Q: The target is a PIN domain nuclease from a Pseudomonadota toxin-antitoxin system.

Target sequence: MKLLLDTHILIWWANGEDFPAAVADAIAAPDATVYVSIASLWEIVIKRSLGKLTFDLDFRELLERAGFILLPIEIRHLAVLEGLPPHHRDPFDRVLVAQALCDGLTFVSADRTMPRYGATLLPVHSS

Starting nanobody binder, numbered sequentially: EVQLVESGGGLVQAGGSLRLSCVASGIDVGLDAVAWYRQPPGNERDWVATIFRKSTSYADSVKGRFTVSRDNAKNTLYLQMNSLEPEDTATYYCWDPASKIWGQGTLVTVSS

Predicted starting complex, target first:
Amino acid sequence: MKLLLDTHILIWWANGEDFPAAVADAIAAPDATVYVSIASLWEIVIKRSLGKLTFDLDFRELLERAGFILLPIEIRHLAVLEGLPPHHRDPFDRVLVAQALCDGLTFVSADRTMPRYGATLLPVHSS
Amino acid sequence: EVQLVESGGGLVQAGGSLRLSCVASGIDVGLDAVAWYRQPPGNERDWVATIFRKSTSYADSVKGRFTVSRDNAKNTLYLQMNSLEPEDTATYYCWDPASKIWGQGTLVTVSS
């Protein structure tokens, strides 16, 4: 299964915070390929520079040690992004959804209300 | 080369406790993600717990009864299993998600 983590899931994983068991199971699954978008790293950098987030891990070290694959933003992703309805408030979330749609990735998010525009969502419940 | 070696399995009565060990080489249990899985007889492997740095996560079926810990000096991961039930009977494995390497497993049998 090819997964794309939303930024909050990545932060929870990296900072040692509790997160849904279904997410932990999916990330650690033997058949999982886990992607992290450069857009999530960009969002973390911005929030950290504004004092809104603590994130002490080096990004390269985190990706290597967790076995996560960095997903760059490509022109094909931008084409999908441009076509998304304008309901998203967060530009980083819009990029993530566009990448998931474009590349056929399963989007991992705890936010059940997030517009996905047909992207496959990992079924994460509040339990 | 990543190697994971589990030990500490055995026969225990229901309600009992057991501590499993996973000795690692080729990874650093203090820095790298490591997971515990278990395979009940005749079933697929089920996720039990994951530890990554300060983060620990548990399957609902073991939450409150099982605890993951580590000893960085020995590069060893532990699974403390309390209040064991017959359905906890399984072969328990360490799993390294980054390298996709399994340990050999250690058998836990819980008798009623």

A: Every structure and outcome here is computed, not measured, with effects on binding judged from how the modelled interface looks.

Q: The first round combines Phe52→Tyr and Arg53→Ser in the binder's CDR2. What happens?

A: Phe52 rests against target Trp13, and Arg53 against target Leu57. The pair is predicted to weaken binding. The variant cannot be placed reliably, so neither mutation can be singled out.

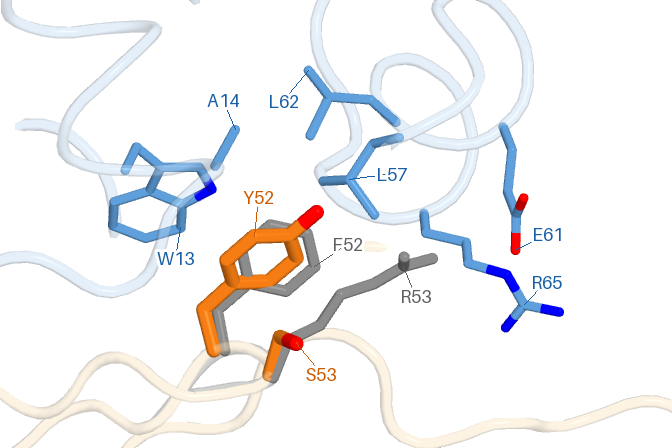
Phe52→Tyr and Arg53→Ser overlaid on the earlier pose near target Trp13 and Leu57, with old side chains gray, new ones orange and target residues blue. Only one of the repeated predictions is pictured each time, with dashes for its possible hydrogen bonds; some don't hold up in repeat predictions, and the text doesn't count them.

Q: What about Arg53→Tyr alone?

A: This replaces the binder's flexible chain beside target Leu57 with a ring. Computed binding goes down. No dependable pose emerges, though a rigid ring may fit poorly here.

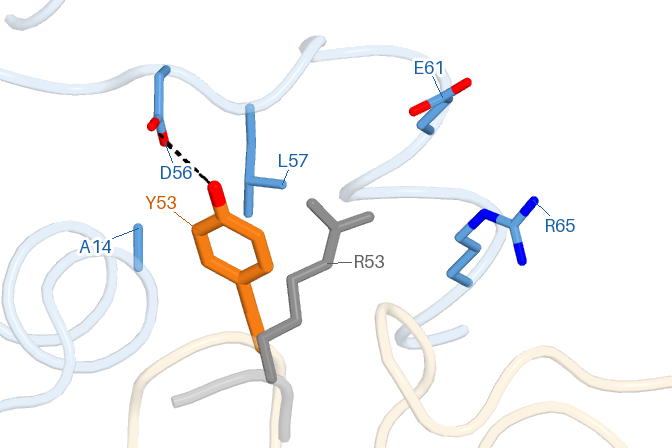
Arg53→Tyr near target Leu57 and Glu61.

Q: And binder Ser55→Thr with Pro97→Ile, in CDR3?

A: Ser55 touches target Gly16, and Pro97 target Ala28. Together they are predicted to strengthen binding greatly, giving a new incumbent. Thr55 hydrogen-bonds to the backbone of target Trp13 and Gly16 and meets Phe19, while Ile97 stays on Ala28. Binder Ala33 and Phe52 gain contact with target Arg65. Threonine probably suits this loop by offering both a hydroxyl and a methyl, but the mutations share the credit.

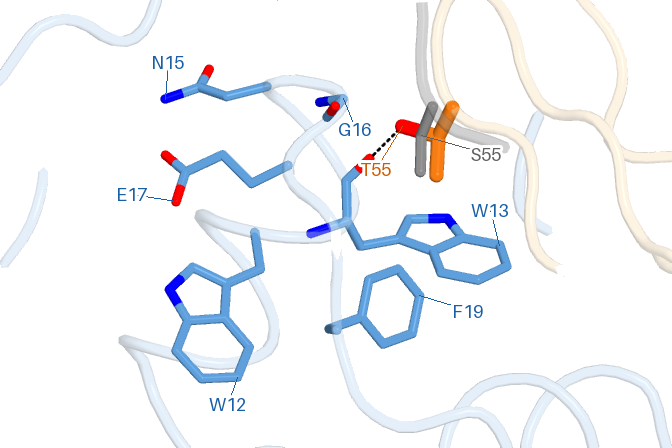
Ser55→Thr beside target Trp13, Gly16 and Phe19.

Q: On that incumbent, what do Arg53→Thr and Ile97→Trp do?

A: Arg53 now lies on target Leu57 and forms a salt bridge with Glu61; Ile97 covers target Ala28. Computed binding falls sharply, with no trustworthy pose. Losing the bridge or crowding in a tryptophan could each contribute.

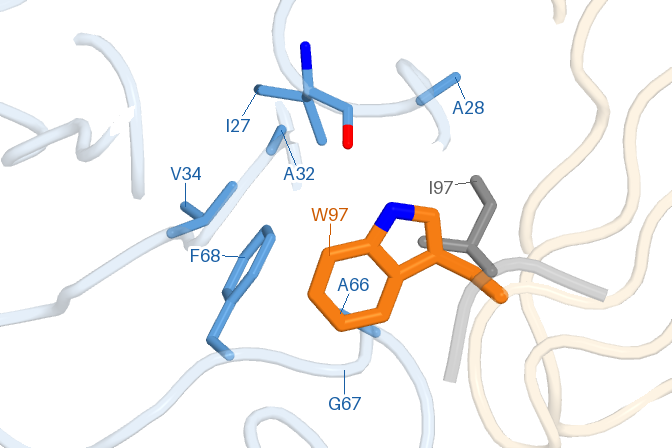
Ile97→Trp overlaid on the earlier pose near target Ile27, Ala28 and Ala66.

Q: How does Ala98→Val fare in CDR3?

A: Binder Ala98 only grazes target Glu64, Arg65 and Gly67. The mutation is predicted to impair binding. Valine makes similarly faint contact, and binder Asp32 loses its packing against Arg65, so the branching may disturb a neighbour for little return.

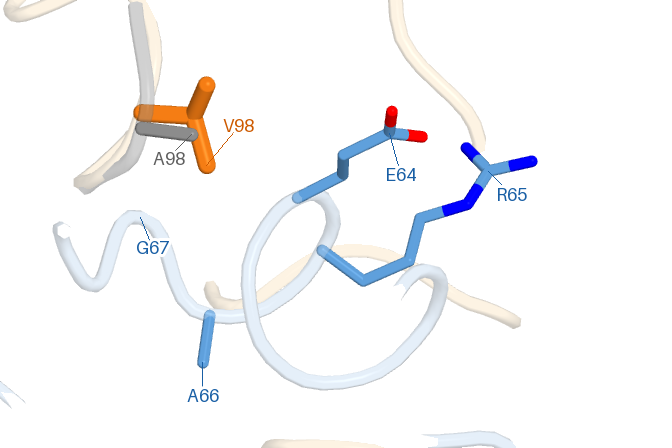
Ala98→Val near target Glu64, Arg65 and Gly67.

Q: And Phe52→Leu by itself?

A: The binder's ring sits among target Trp13, Leu62, Arg65 and Ala66. A large drop in binding is predicted, and the placement becomes uncertain. Leucine is hydrophobic too, but probably cannot span this patch as a broad, flat ring does.

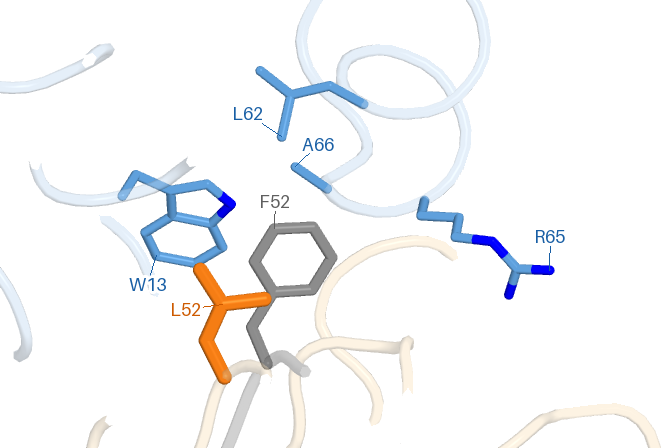
Phe52→Leu among target Trp13, Leu62, Arg65 and Ala66.

Q: What if Phe52→Tyr comes with Lys100→Asn?

A: Phe52 fills that same patch, and Lys100 in CDR3 hydrogen-bonds to the backbone of target Ala32. Computed binding goes down steeply, again without a reliable pose. A hydroxyl may be unwelcome in the largely nonpolar patch, or asparagine too short to reach Ala32.

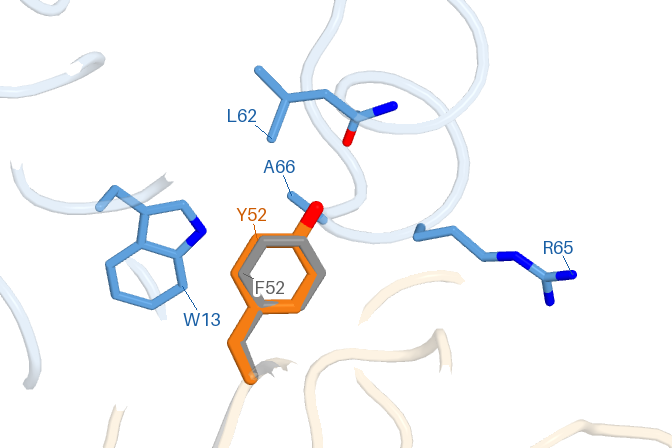
Phe52→Tyr overlaid on the earlier pose near target Trp13, Leu62 and Arg65.

Q: What comes of binder Asp28→Thr and Thr55→Ile?

A: Asp28, in CDR1, brushes target Arg65, while Thr55 bonds to the backbone of target Trp13 and Gly16. The pair is predicted to weaken binding greatly. Thr28 makes no lasting contact, and Ile55 lies against target Gly16, Glu17 and Phe19 without those bonds. The binder shifts, and its Ala33 loses a backbone bond to Arg65. The missing hydroxyl is a plausible cause.

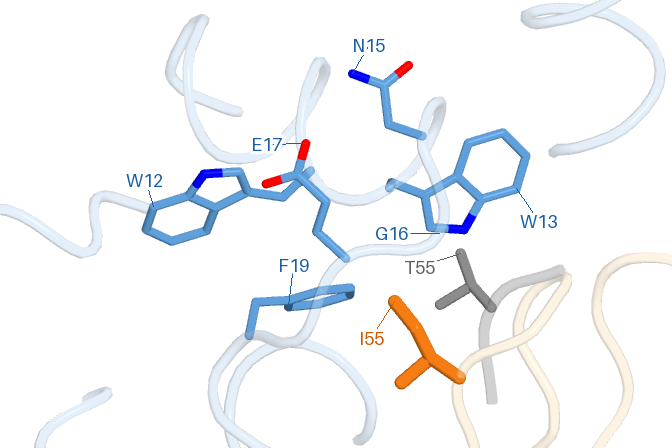
Thr55→Ile beside target Trp13, Gly16, Glu17 and Phe19.

Q: What does Asp32→Asn do in CDR1?

A: Binder Asp32 leans on target Arg65 and forms a salt bridge with it. Computed binding rises sharply, and this becomes the incumbent. Asn32 hydrogen-bonds to Arg65 instead. Binder Ser57 gains a bond to the backbone of target Phe19, though binder Arg53 loses its bridge to Glu61. A neutral amide may cost less to strip of water than a charge, or let the binder settle better.

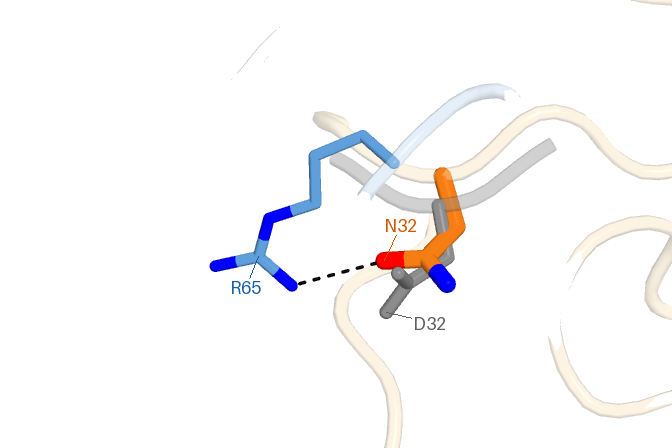
Asp32→Asn next to target Arg65.

Q: With Asn32 in place, how does Ile97→Phe go?

A: Binder Ile97 rests on target Ala28. The swap is predicted to impair binding severely. The ring reaches target Trp13, Ile27 and Ala66, but the pose moves, and binder Tyr37 and Thr55 lose their bonds to the backbone of Ala28 and Trp13, respectively. The extra bulk probably pushes the binder out of position.

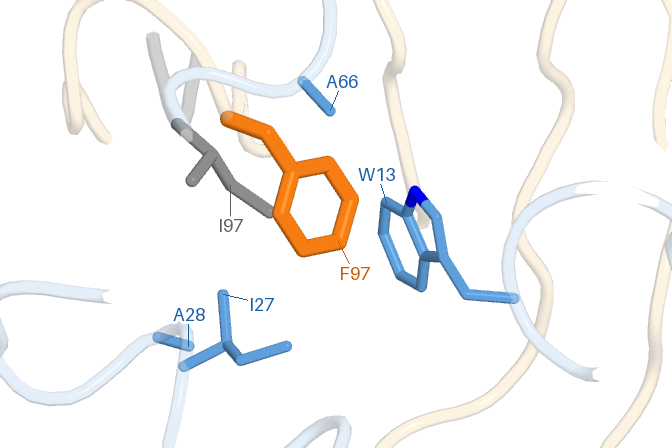
Ile97→Phe among target Trp13, Ile27, Ala28 and Ala66.

Q: And binder Val34→Met with Thr56→Ile?

A: Val34, in CDR1, has no persistent target contact; Thr56, in CDR2, skims target Gly16, Asp18 and Phe19. These are predicted to improve binding, and both join the incumbent. Neither new side chain touches the target consistently, so their contacts don't explain the gain. They may adjust the loops, since binder Ala33 now meets target Trp13, Phe52 reaches target Leu57, and Thr50 bonds to the backbone of target Ala24.

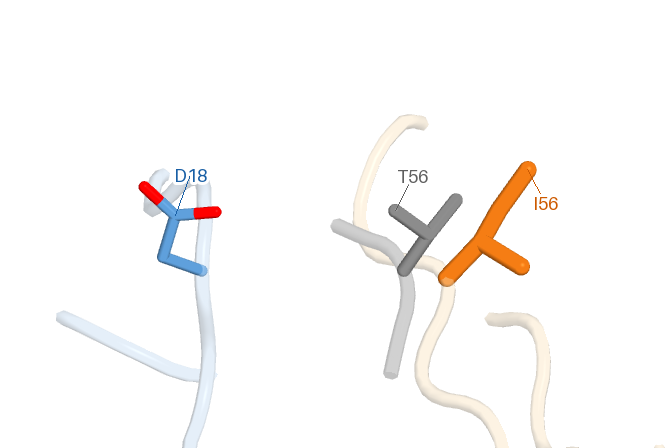
Thr56→Ile near target Asp18.

Q: What follows from Leu31→Tyr and Arg53→Phe on that design?

A: Binder Leu31 contacts target Arg65; Arg53 lies along target Leu57 and bonds to the backbone of Ala14. Computed binding declines. The rings keep the Arg65 and Leu57 contacts, but the Ala14 bond disappears, as does binder Ser57's bond to target Phe19. The rings apparently add too little to compensate.

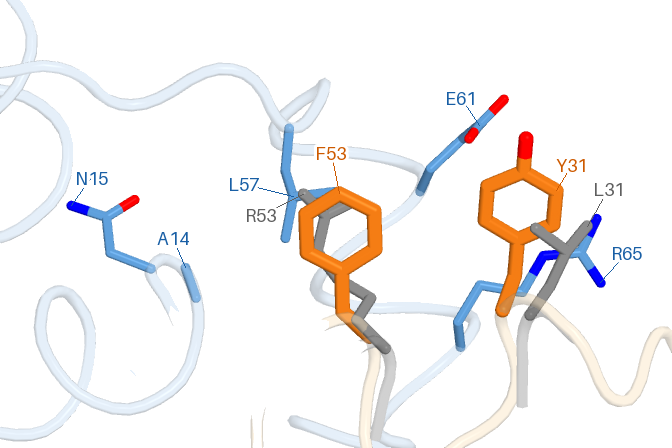
Leu31→Tyr and Arg53→Phe near target Ala14, Leu57 and Arg65.

Q: How about binder Ser57→Thr and Lys100→Phe?

A: Both bond to the target's backbone, Ser57 at Phe19 and Lys100 at Ala32. Binding is predicted to weaken greatly. Thr57 touches target Ala21 and Ala24 instead, and Phe100 hardly reaches target Pro30 and Ala32. Trading both hydrogen bonds for modest nonpolar contact probably costs too much.

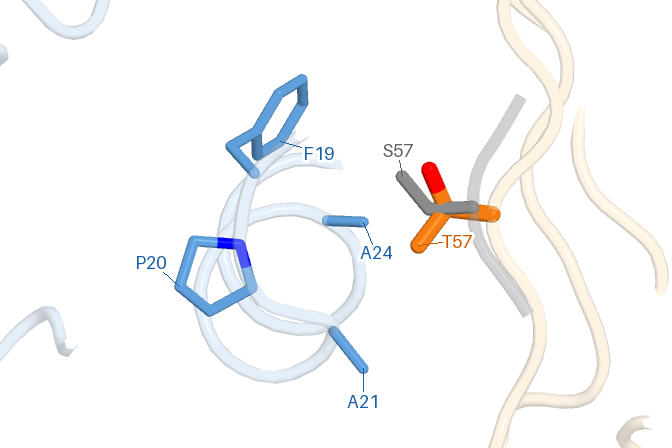
Ser57→Thr near target Phe19, Ala21 and Ala24.

Q: And Asn32→Glu with Ala33→Gln in CDR1?

A: Asn32 hydrogen-bonds to target Arg65. Ala33 nestles against target Trp13 and Ala66 and bonds backbone to backbone with Arg65. Computed binding goes down. Glu32 forms a salt bridge with Arg65, and Gln33 adds bonds to Trp13 and the Ala66 backbone, but binder Thr50 loses target Trp13 and Ala24. The longer chains may displace their neighbours, or the restored charge may be costly.

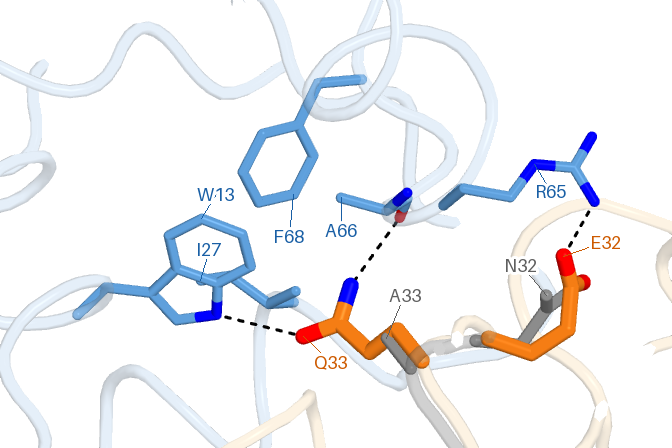
Asn32→Glu and Ala33→Gln near target Trp13, Arg65 and Ala66.

Q: What do Phe52→Leu and Thr55→Ile do together?

A: Binder Phe52 now spans target Trp13, Ala14, Leu57, Leu62 and Arg65, while Thr55 bonds to the backbone of Trp13 and Gly16. The combination is predicted to impair binding. Leu52 reaches only target Trp13 and Phe19, and Ile55 touches the loop without bonding to it. Both the ring and the hydroxyl are probably missed.

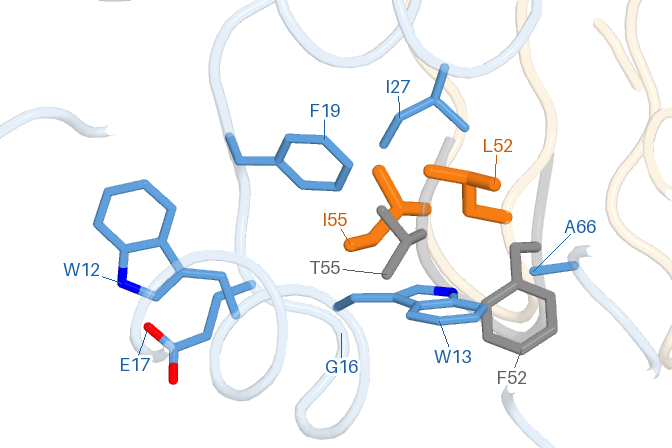
Phe52→Leu and Thr55→Ile near target Trp13, Gly16 and Phe19.

Q: What about binder Arg53→Leu and Ser57→Ala?

A: Arg53 touches target Leu57 and bonds to the Ala14 backbone; Ser57 bonds to the backbone of target Phe19. Computed binding is essentially unchanged, so the incumbent stays. Leu53 keeps the Leu57 contact, while Ala57 sits loosely near target Phe19, Ala21 and Ala24. Both bonds appear dispensable here, which suggests Lys100 mattered more in the earlier pairing with Ser57→Thr.

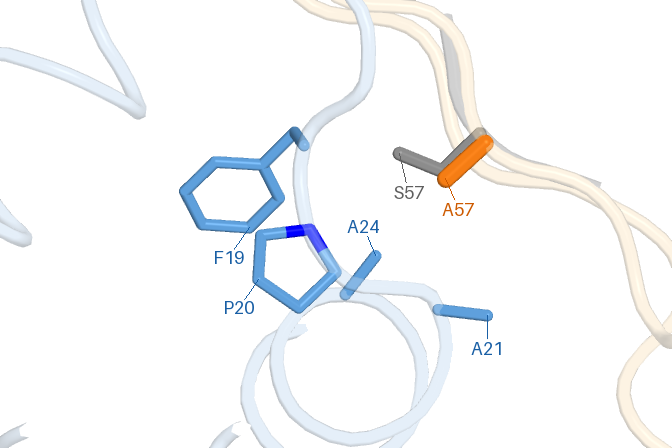
Ser57→Ala near target Phe19, Ala21 and Ala24.

Q: And binder Ala33→Phe with Ala98→Thr?

A: Ala33 fits against target Trp13 and Ala66 and bonds to the Arg65 backbone; Ala98 skirts target Glu64 through Gly67. Computed binding drops heavily. Phe33 additionally reaches target Ile27, and Thr98 bonds to the Arg65 backbone. Yet binder Thr50 again loses target Trp13 and Ala24, as with Gln33, suggesting that bulk at 33 unseats it.

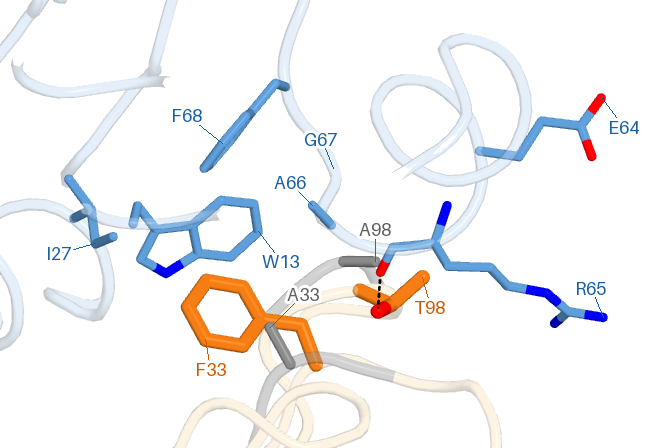
Ala33→Phe and Ala98→Thr near target Trp13, Ile27, Arg65 and Ala66.

Q: What happens with Asn32→Asp and Ile97→Phe?

A: Binder Asn32 bonds to target Arg65, and Ile97 lies on target Ala28. The pair is predicted to weaken binding greatly. Asp32 restores the salt bridge and Phe97 meets target Ile27 and Ala66, while binder Tyr37 again loses its bond to Ala28. Each substitution was the less favored option when compared alone, so both probably contribute.

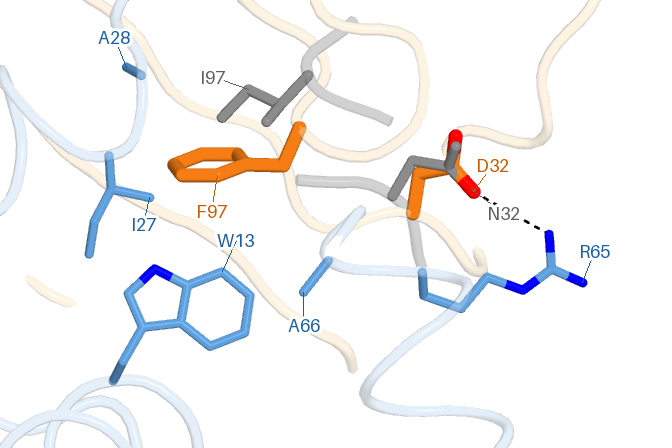
Asn32→Asp and Ile97→Phe near target Ile27, Ala28, Arg65 and Ala66.

Q: Which design comes out best overall?

A: The one carrying Asp32→Asn, Val34→Met, Ser55→Thr, Thr56→Ile and Pro97→Ile. It is predicted to bind far more strongly than the start, with a confidently modelled interface.

Final sequence: EVQLVESGGGLVQAGGSLRLSCVASGIDVGLNAMAWYRQPPGNERDWVATIFRKTISYADSVKGRFTVSRDNAKNTLYLQMNSLEPEDTATYYCWDIASKIWGQGTLVTVSS

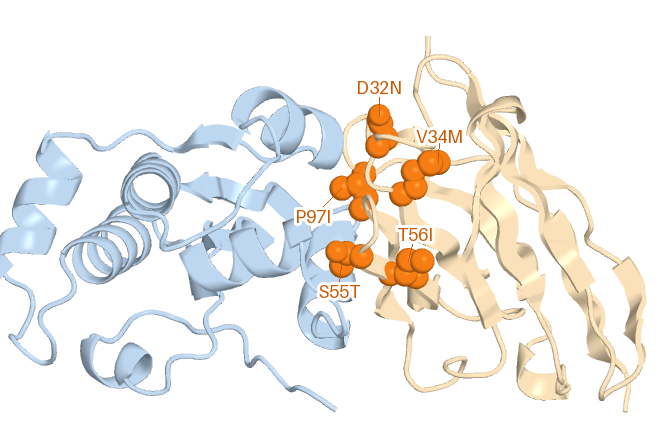
The final complex, with the target pale blue, the binder pale orange and side chains that differ from the start as orange spheres.

Q: What does this target want from a binder?

A: The predictions favor Phe52 across the target's Trp13, Leu57 and Leu62 patch, a small Ala33 beside it, and neutral Asn32 with Leu31 at target Arg65. They favor hydrogen bonds to the target's backbone, notably from Thr55 to Trp13 and Gly16, Tyr37 to Ala28, and probably Lys100 to Ala32. Ile97 suits target Ala28, while Met34 and Ile56 seem to help indirectly. Binder Trp47, Trp95 and Trp102 cover the target's Ala21 to Pro30 stretch, although no round varies them.

Binder positions 53 and 57 tolerate leucine and alanine together. The predictions argue against rings at 53 or 97, leucine at 52, an acid at 32 and valine at 98. Less certainly, since these only come in pairs, they disfavor tyrosine at 52, bulk at 33, and losing Thr55 or Lys100. Extra contacts tend not to pay when they displace existing ones.